Engineer: The target is an archaeal Toprim domain-containing protein: MIEMRGKGSQKEARLERLKEEIIEYIAGVPDCSAADIVHYLSNERRMRNHGLTTRKVGLFIPRYLSDIIGFKLDNTTGKRLYRVAA

The starting minibinder is: HHHPSPEEEARQFERFWRNVDRLTREFRRARAAAGLPPSAAAEEAFLQRALRELRELERRASQ

Modelled complex:
């Protein structure tokens, strides 16, 4: 029987880490897509277990980061290209 | 003046994260049961509406 313990502080850290990692990536790689963000965070930042998908990142950014991150549409693909706003 | 605590914000985020996965599965299942092909645009539109409604319900419940 495995022992179970509460993880309340992990949940707080998960949201804040996700915000920080997304902002840092976009600041260093302007005009990136949500797919670029997912690939980098999952493979290079060891965040694969955070359940990241392109859809979830695309929904997350306007919900939590709209005052920091803006975007333009890529003329070729129609995808959002993110950049730090003002 | 309602300001969610860090703990409350974290709970709201975790529900949002789970809800995206759940609503996506339910939408795809319902669409397949209706004999409709997959559609990324329809799925995105559904998710945006459903998540907006859930956020509004949570906001009202939080007083």
């Amino acid at each position: 029987m495995i022992e179970m313990r509460g993880k309340g502080s992990q949940k707080e850290a998960r949201l804040e880490r996700l915000k920080e990692e997304i902002i840092e990536y976009i600041a260093g790689v302007p005009d990136c897509s949500a797919a670029d963000i997912v690939h980098y965070l999952s493979n290079e930042r060891r965040m694969r277990n955070h359940g990241l998908t392109t859809r979830k990142v695309g929904l997350f950014i306007p919900r939590y980061l709209s005052d920091i991150i803006g975007f333009k549409l890529d003329n070729t693909t129609g995808k959002r290209l993110y950049r730090v706003a003002a | 003046h309602h300001h969610p605590s860090p703990e409350e914000e974290a709970r709201q985020f975790e529900r949002f994260w789970r809800n995206v996965d759940r609503l996506t599965r339910e939408f795809r299942r319902a669409r397949a049961a209706a004999g409709l092909p997959p559609s990324a645009a329809a799925e995105e539109a559904f998710l945006q509406r459903a998540l907006r409604e859930l956020r509004e319900l949570e906001r009202r419940a939080s007083q």

All structures and effects on binding here are computed predictions, not measurements.

Does W17L reduce the binder's affinity for the target?

Analyst: Yes, it sharply reduces predicted affinity. W17, in the binder's first helix, lies against target L18, L52, K56 and F60 and hydrogen-bonds to the backbone of H50. With leucine, the binder has no reliable modelled position. The smaller side chain probably cannot fill this largely hydrophobic site, and it cannot donate that hydrogen bond. The starting design stays as the reference.

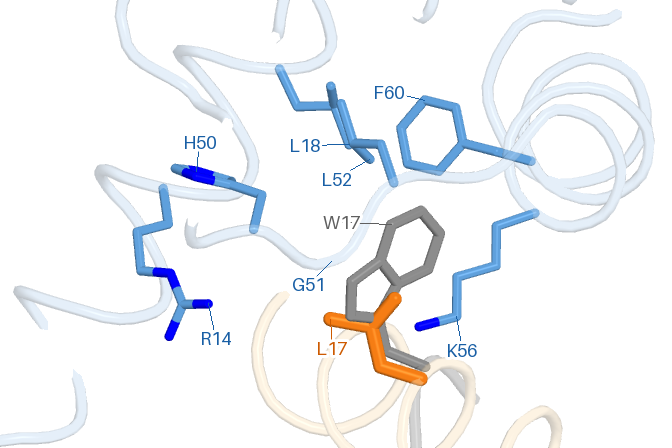
W17L is shown with the old side chain in gray, the new one in orange, and target residues including L18, H50, L52, K56 and F60 in blue. In every panel, a dashed line is a polar contact in that particular model; the text goes by what most predictions agree on, which may be fewer bonds.

Engineer: How does the A10E/F13V/E44D mutant compare with the reference?

Analyst: It is predicted to fall far short. In the first helix, A10 touches target K11 and E12, whereas glutamate puts a like charge beside E12. Valine keeps F13's contacts with target L15, F60 and Y64 but misses L18. In the second helix, D44 preserves the salt bridge to target R55. Binder W17 also loses its hydrogen bond. Repulsion and poorer packing may both contribute.

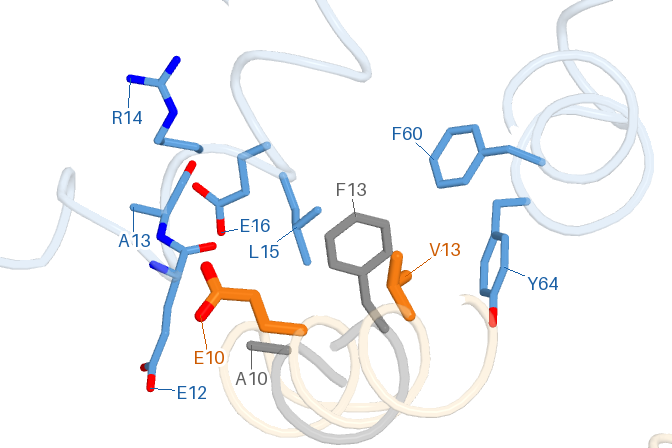
F13V and A10E are shown with target E12, L15, F60 and Y64.

Engineer: Gain, loss or no change from E44Q?

Analyst: A large predicted loss. Binder E44 forms a salt bridge with target R55, and the mutant cannot be placed with confidence. Glutamine is similar in size but neutral, which suggests that the negative charge matters.

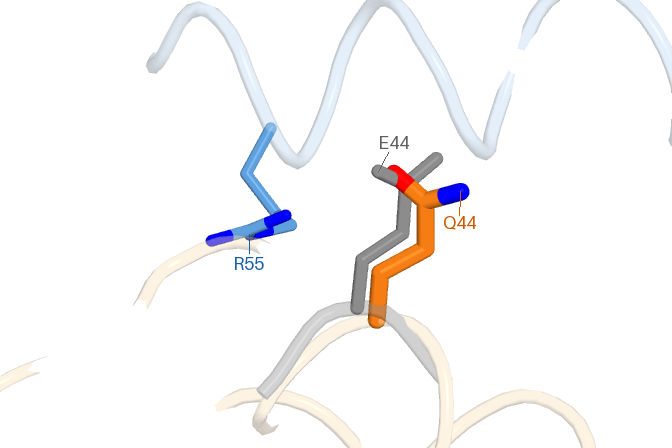
E44Q is overlaid on the earlier design's pose beside target R55.

Engineer: Does E14W weaken binding?

Analyst: Yes, predicted binding is much weaker. E14, in the first helix, touches target K11 and pairs with R14. Tryptophan trades that salt bridge for packing against target K11, R14 and L15 and a hydrogen bond to the K11 backbone. Binder E9, F16 and R55 each lose a contact, so the bulky ring may disturb the fit elsewhere.

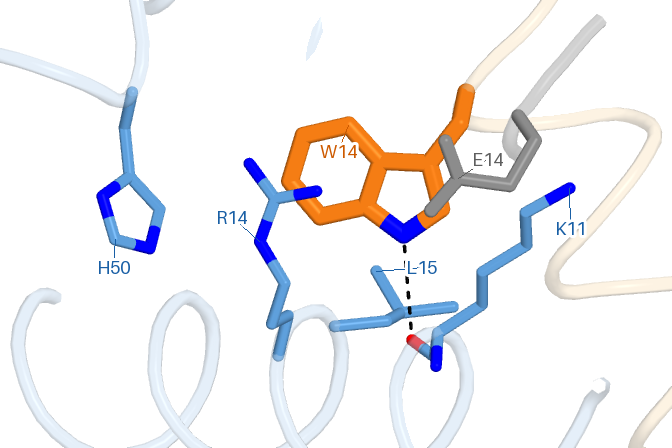
E14W is shown with target K11, R14, L15 and H50.

Engineer: How does F13Y/E43R/L47V compare in affinity?

Analyst: It falls far below the reference in the prediction. Binder F13 sits among target L15, L18, F60 and Y64, while E43 and L47, in the second helix, meet target R55. No dependable pose emerges for the mutant. A hydroxyl in a hydrophobic site, a salt bridge turned repulsive or valine's shorter reach could each be responsible.

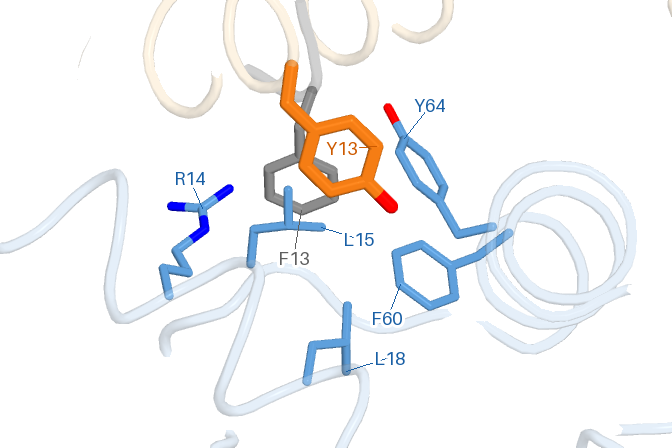
F13Y is overlaid on the earlier design's pose among target L15, L18, F60 and Y64.

Engineer: Is P6F/E44Y/L47T a gain, a loss or neither?

Analyst: A large computed loss. P6, in the first helix, only grazes target E12, while binder E44 and L47 both engage target R55. The mutant's placement is uncertain. Losing the charge at 44 is a plausible cause, given E44Q, though the other changes may add to it.

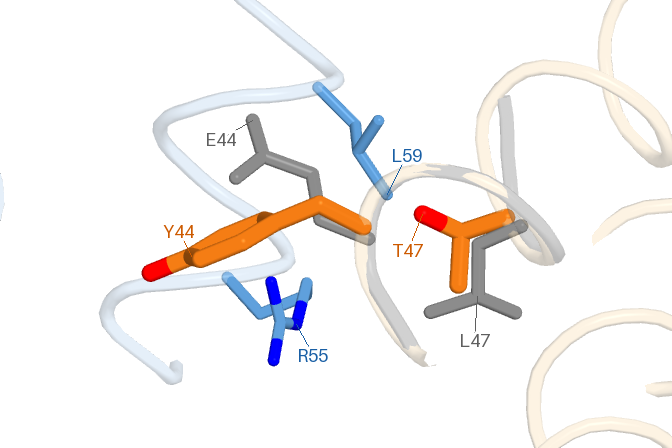
E44Y and L47T are overlaid on the earlier design's pose near target R55 and L59.

Engineer: Does F16M lower affinity?

Analyst: Yes, predicted affinity drops steeply. F16, in the first helix, spans target L59, F60, R63 and Y64, and methionine retains only R63. A broad aromatic ring seems to cover this patch better than a narrow, flexible chain.

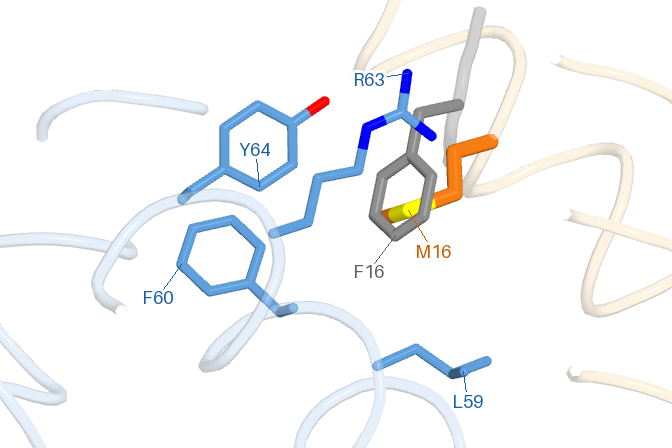
F16M is shown with target L59, F60, R63 and Y64.

Engineer: Where does E7H/V20R/E43W stand against the reference?

Analyst: Far behind it in predicted binding. In the first helix, E7 lies near target E12, and V20 rests against target K56 and L59. Binder E43 pairs with target R55. The mutant has no trustworthy pose. Any relief from removing the like charge at 7 may be outweighed by placing arginine beside a lysine and giving up the salt bridge at 43.

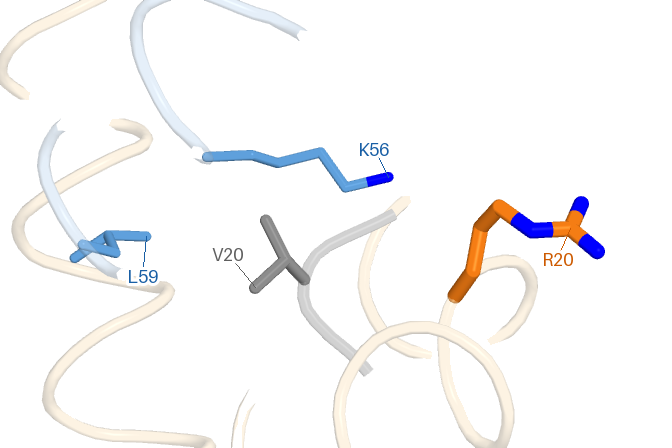
V20R is overlaid on the earlier design's pose beside target K56 and L59.

Engineer: Gain, loss or no change from W17L/R31L/Q48R?

Analyst: A large predicted loss. R31, in the first helix, has no consistent target contact, and Q48, in the second, only brushes target L59. As with W17L alone, the binder cannot be placed reliably, so the added changes apparently do not make up for the missing tryptophan.

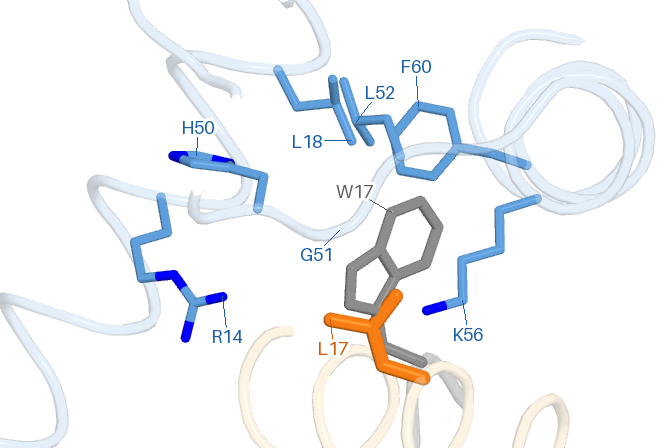
W17L is shown among target L18, H50, L52, K56 and F60.

Engineer: Does T24S reduce affinity?

Analyst: No, it raises predicted affinity, and this mutant becomes the reference. T24, in the first helix, makes no lasting target contact, and serine only just reaches target R55. Dropping a methyl group might leave that arginine more room, but so faint a contact does not explain the gain.

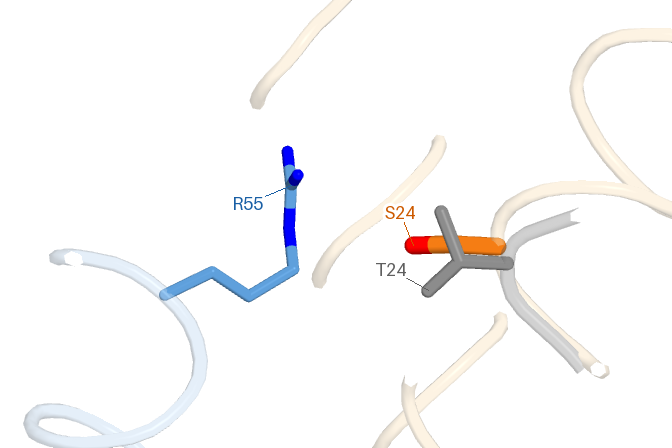
T24S is shown beside target R55.

Engineer: How does the binder's R55E mutant compare with that reference?

Analyst: It is predicted to fall far short. Binder R55, in the second helix, sits near the like charge of target R63, so reversing it looks favorable on paper. Yet the mutant has no convincing pose, and the contacts do not explain why.

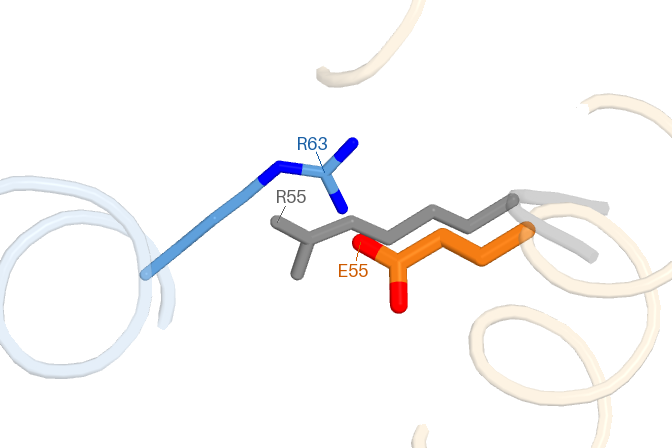
Binder R55E is overlaid on the earlier design's pose near target R63.

Engineer: Gain, loss or no change from R28D/A40P/L51A?

Analyst: A predicted gain, and all three join T24S in the reference. In the first helix, R28 puts a positive charge near target R55, whereas D28 forms a salt bridge with it. In the second, A40 skims target R55, while P40 rests on target G78. Position 51 hardly touches target L59 before or after.

Elsewhere, binder F27 gains contact with target R55, binder E44 pairs with target R80, and binder E14 switches its salt bridge from target R14 to K11. Turning repulsion into attraction at 28 is an appealing explanation, but no mutant isolates it.

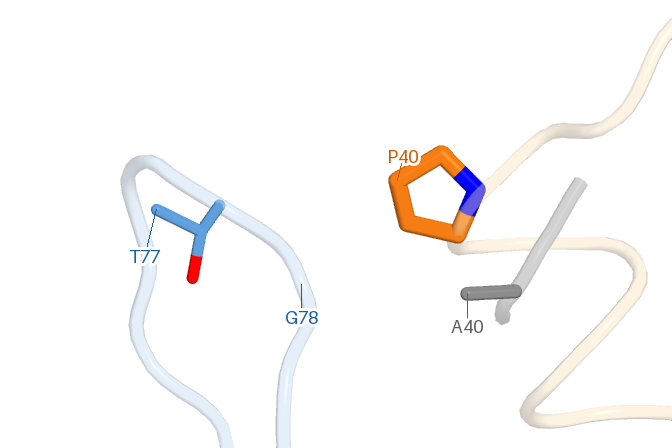
A40P is shown near target T77 and G78, with the old binder overlaid on the new pose.

Engineer: Does L54V weaken binding?

Analyst: No, predicted binding stays about the same, and the reference keeps leucine. L54, in the second helix, touches target L59, while valine makes no consistent contact. That contact therefore seems to contribute little.

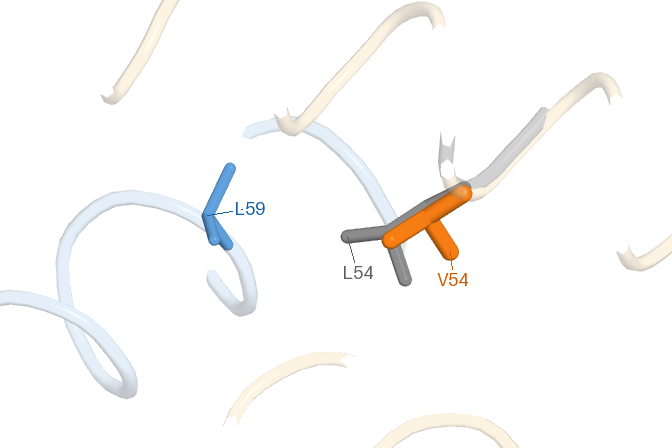
L54V is shown with target L59.

Engineer: How does P6R/E43Y/L47Q compare with the reference?

Analyst: It falls short in predicted affinity. Binder R6 adds a salt bridge to target E12, but Y43 loses the one to target R55 while still touching it. Binder L47 lies against target R55, G58, L59 and R80; glutamine keeps the R80 contact and hydrogen-bonds to the G58 backbone. The new polar contacts apparently do not repay the lost packing and charge pairing.

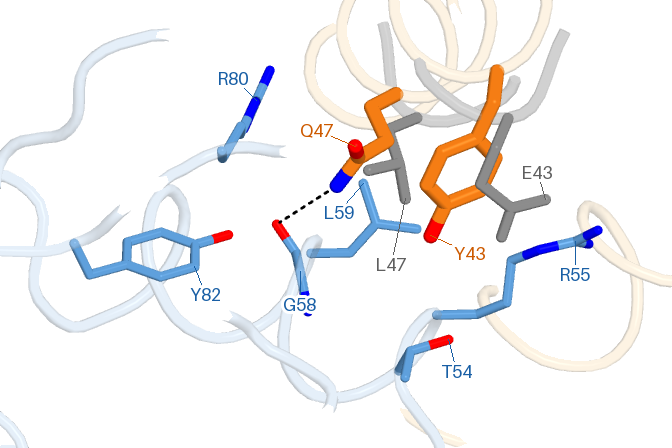
L47Q and E43Y are shown with target R55, G58, L59 and R80.

Engineer: Is F13D/F16A/L47F a gain, a loss or neither?

Analyst: A large modelled loss. Binder D13 touches and hydrogen-bonds to target Y64 but gives up L15, L18 and F60. Binder A16 scarcely reaches target R63, while F47 keeps leucine's partners. Removing the two rings from the first helix is the likelier cause, consistent with F16M.

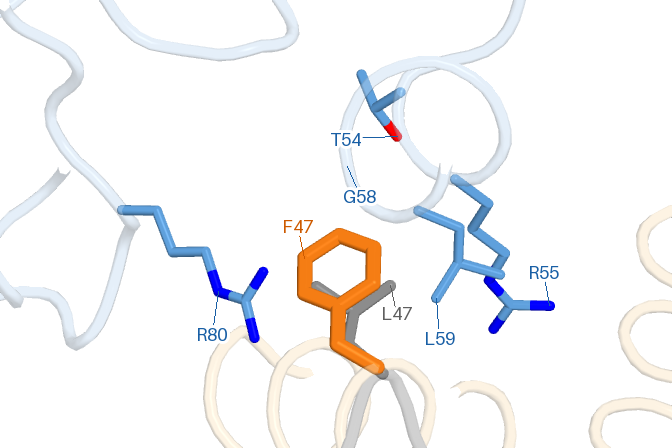
L47F is shown with target R55, G58, L59 and R80.

Engineer: Does W17Y/V20D/E43Y reduce affinity?

Analyst: Yes, it greatly reduces predicted affinity, and the mutant's position is unresolved. Tyrosine may not reproduce W17's packing or its hydrogen bond to target H50. Aspartate puts a charge where binder V20 meets target K56 and the hydrophobic L59, and tyrosine at 43 cannot form a salt bridge with target R55. Their separate effects are unknown.

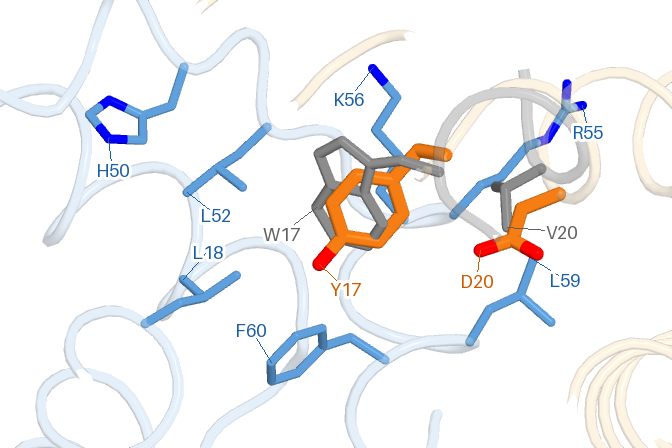
W17Y and V20D are shown with target L18, H50, L52, K56, L59 and F60.

Engineer: Where does F46E stand against the reference?

Analyst: Below it in predicted binding. F46, in the second helix, lies against target R55. Glutamate forms a salt bridge there instead, but binder E43 loses its own bridge and packing, and binder R31 now sits near that same arginine. The new acid may simply displace an existing partner at the cost of an aromatic contact.

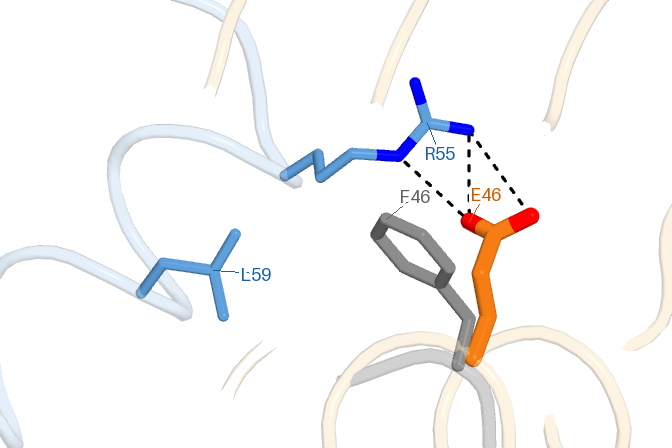
F46E is shown with target R55 and L59.

Engineer: Gain, loss or no change from E14Q?

Analyst: Essentially no predicted change, so the reference keeps E14. Glutamine still touches target K11 without the salt bridge, and binder E9 loses its bridge to target K19. Neither pairing seems essential, which suggests that E14W suffers more from bulk than from lost charge.

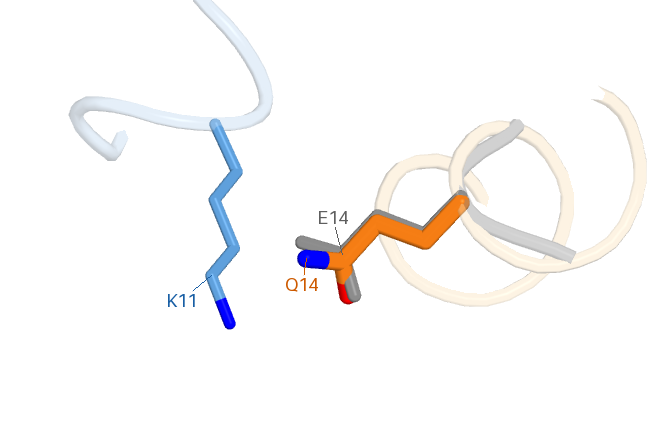
E14Q is shown beside target K11.

Engineer: Does S24G lower affinity?

Analyst: No, predicted affinity is about the same, and serine stays. In the current reference, binder S24 hydrogen-bonds to target R55 through its own backbone. Glycine does too, which may be why the side chain is dispensable.

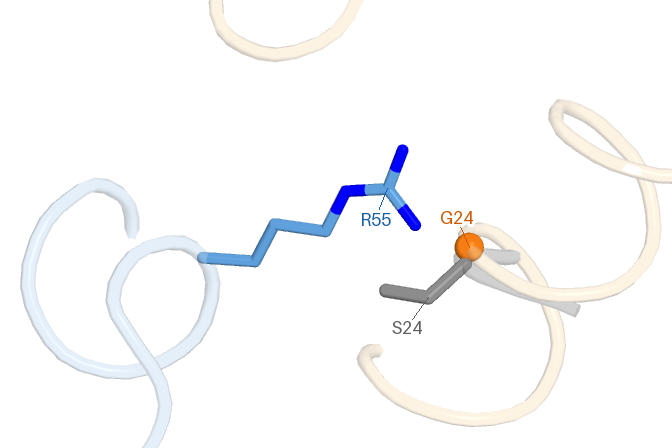
S24G is shown beside target R55.

Engineer: Which design is best overall?

Analyst: T24S/R28D/A40P/L51A, predicted to bind far better than the starting design, with a confidently modelled interface: HHHPSPEEEARQFERFWRNVDRLSREFDRARAAAGLPPSPAAEEAFLQRAARELRELERRASQ

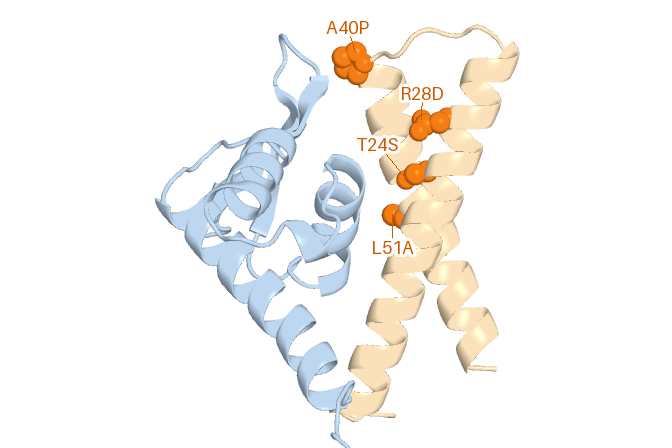
The whole final complex shows the target in pale blue and the binder in pale orange, with the side chains of T24S/R28D/A40P/L51A as orange spheres.

Engineer: What does this target want from a binder?

Analyst: The predictions favor an aromatic face on the binder's first helix: F13, F16 and W17, flanked by V20, covering target L15, L18, L52, L59, F60 and Y64. Single changes support F16 and W17 directly, while the case for F13 and V20 rests on combined mutants.

They also favor acids at binder 28, 43 and 44 facing target R55 and R80, with hydrophobic F46 and L47 alongside and a small serine or glycine at 24. Binder 14 tolerates glutamine, and 54 tolerates valine.

The predictions argue against shrinking the binder's aromatic anchors, neutralizing E44 or putting tryptophan at 14. They also disfavor glutamate at binder 46 or 55, even though each position faces a target arginine.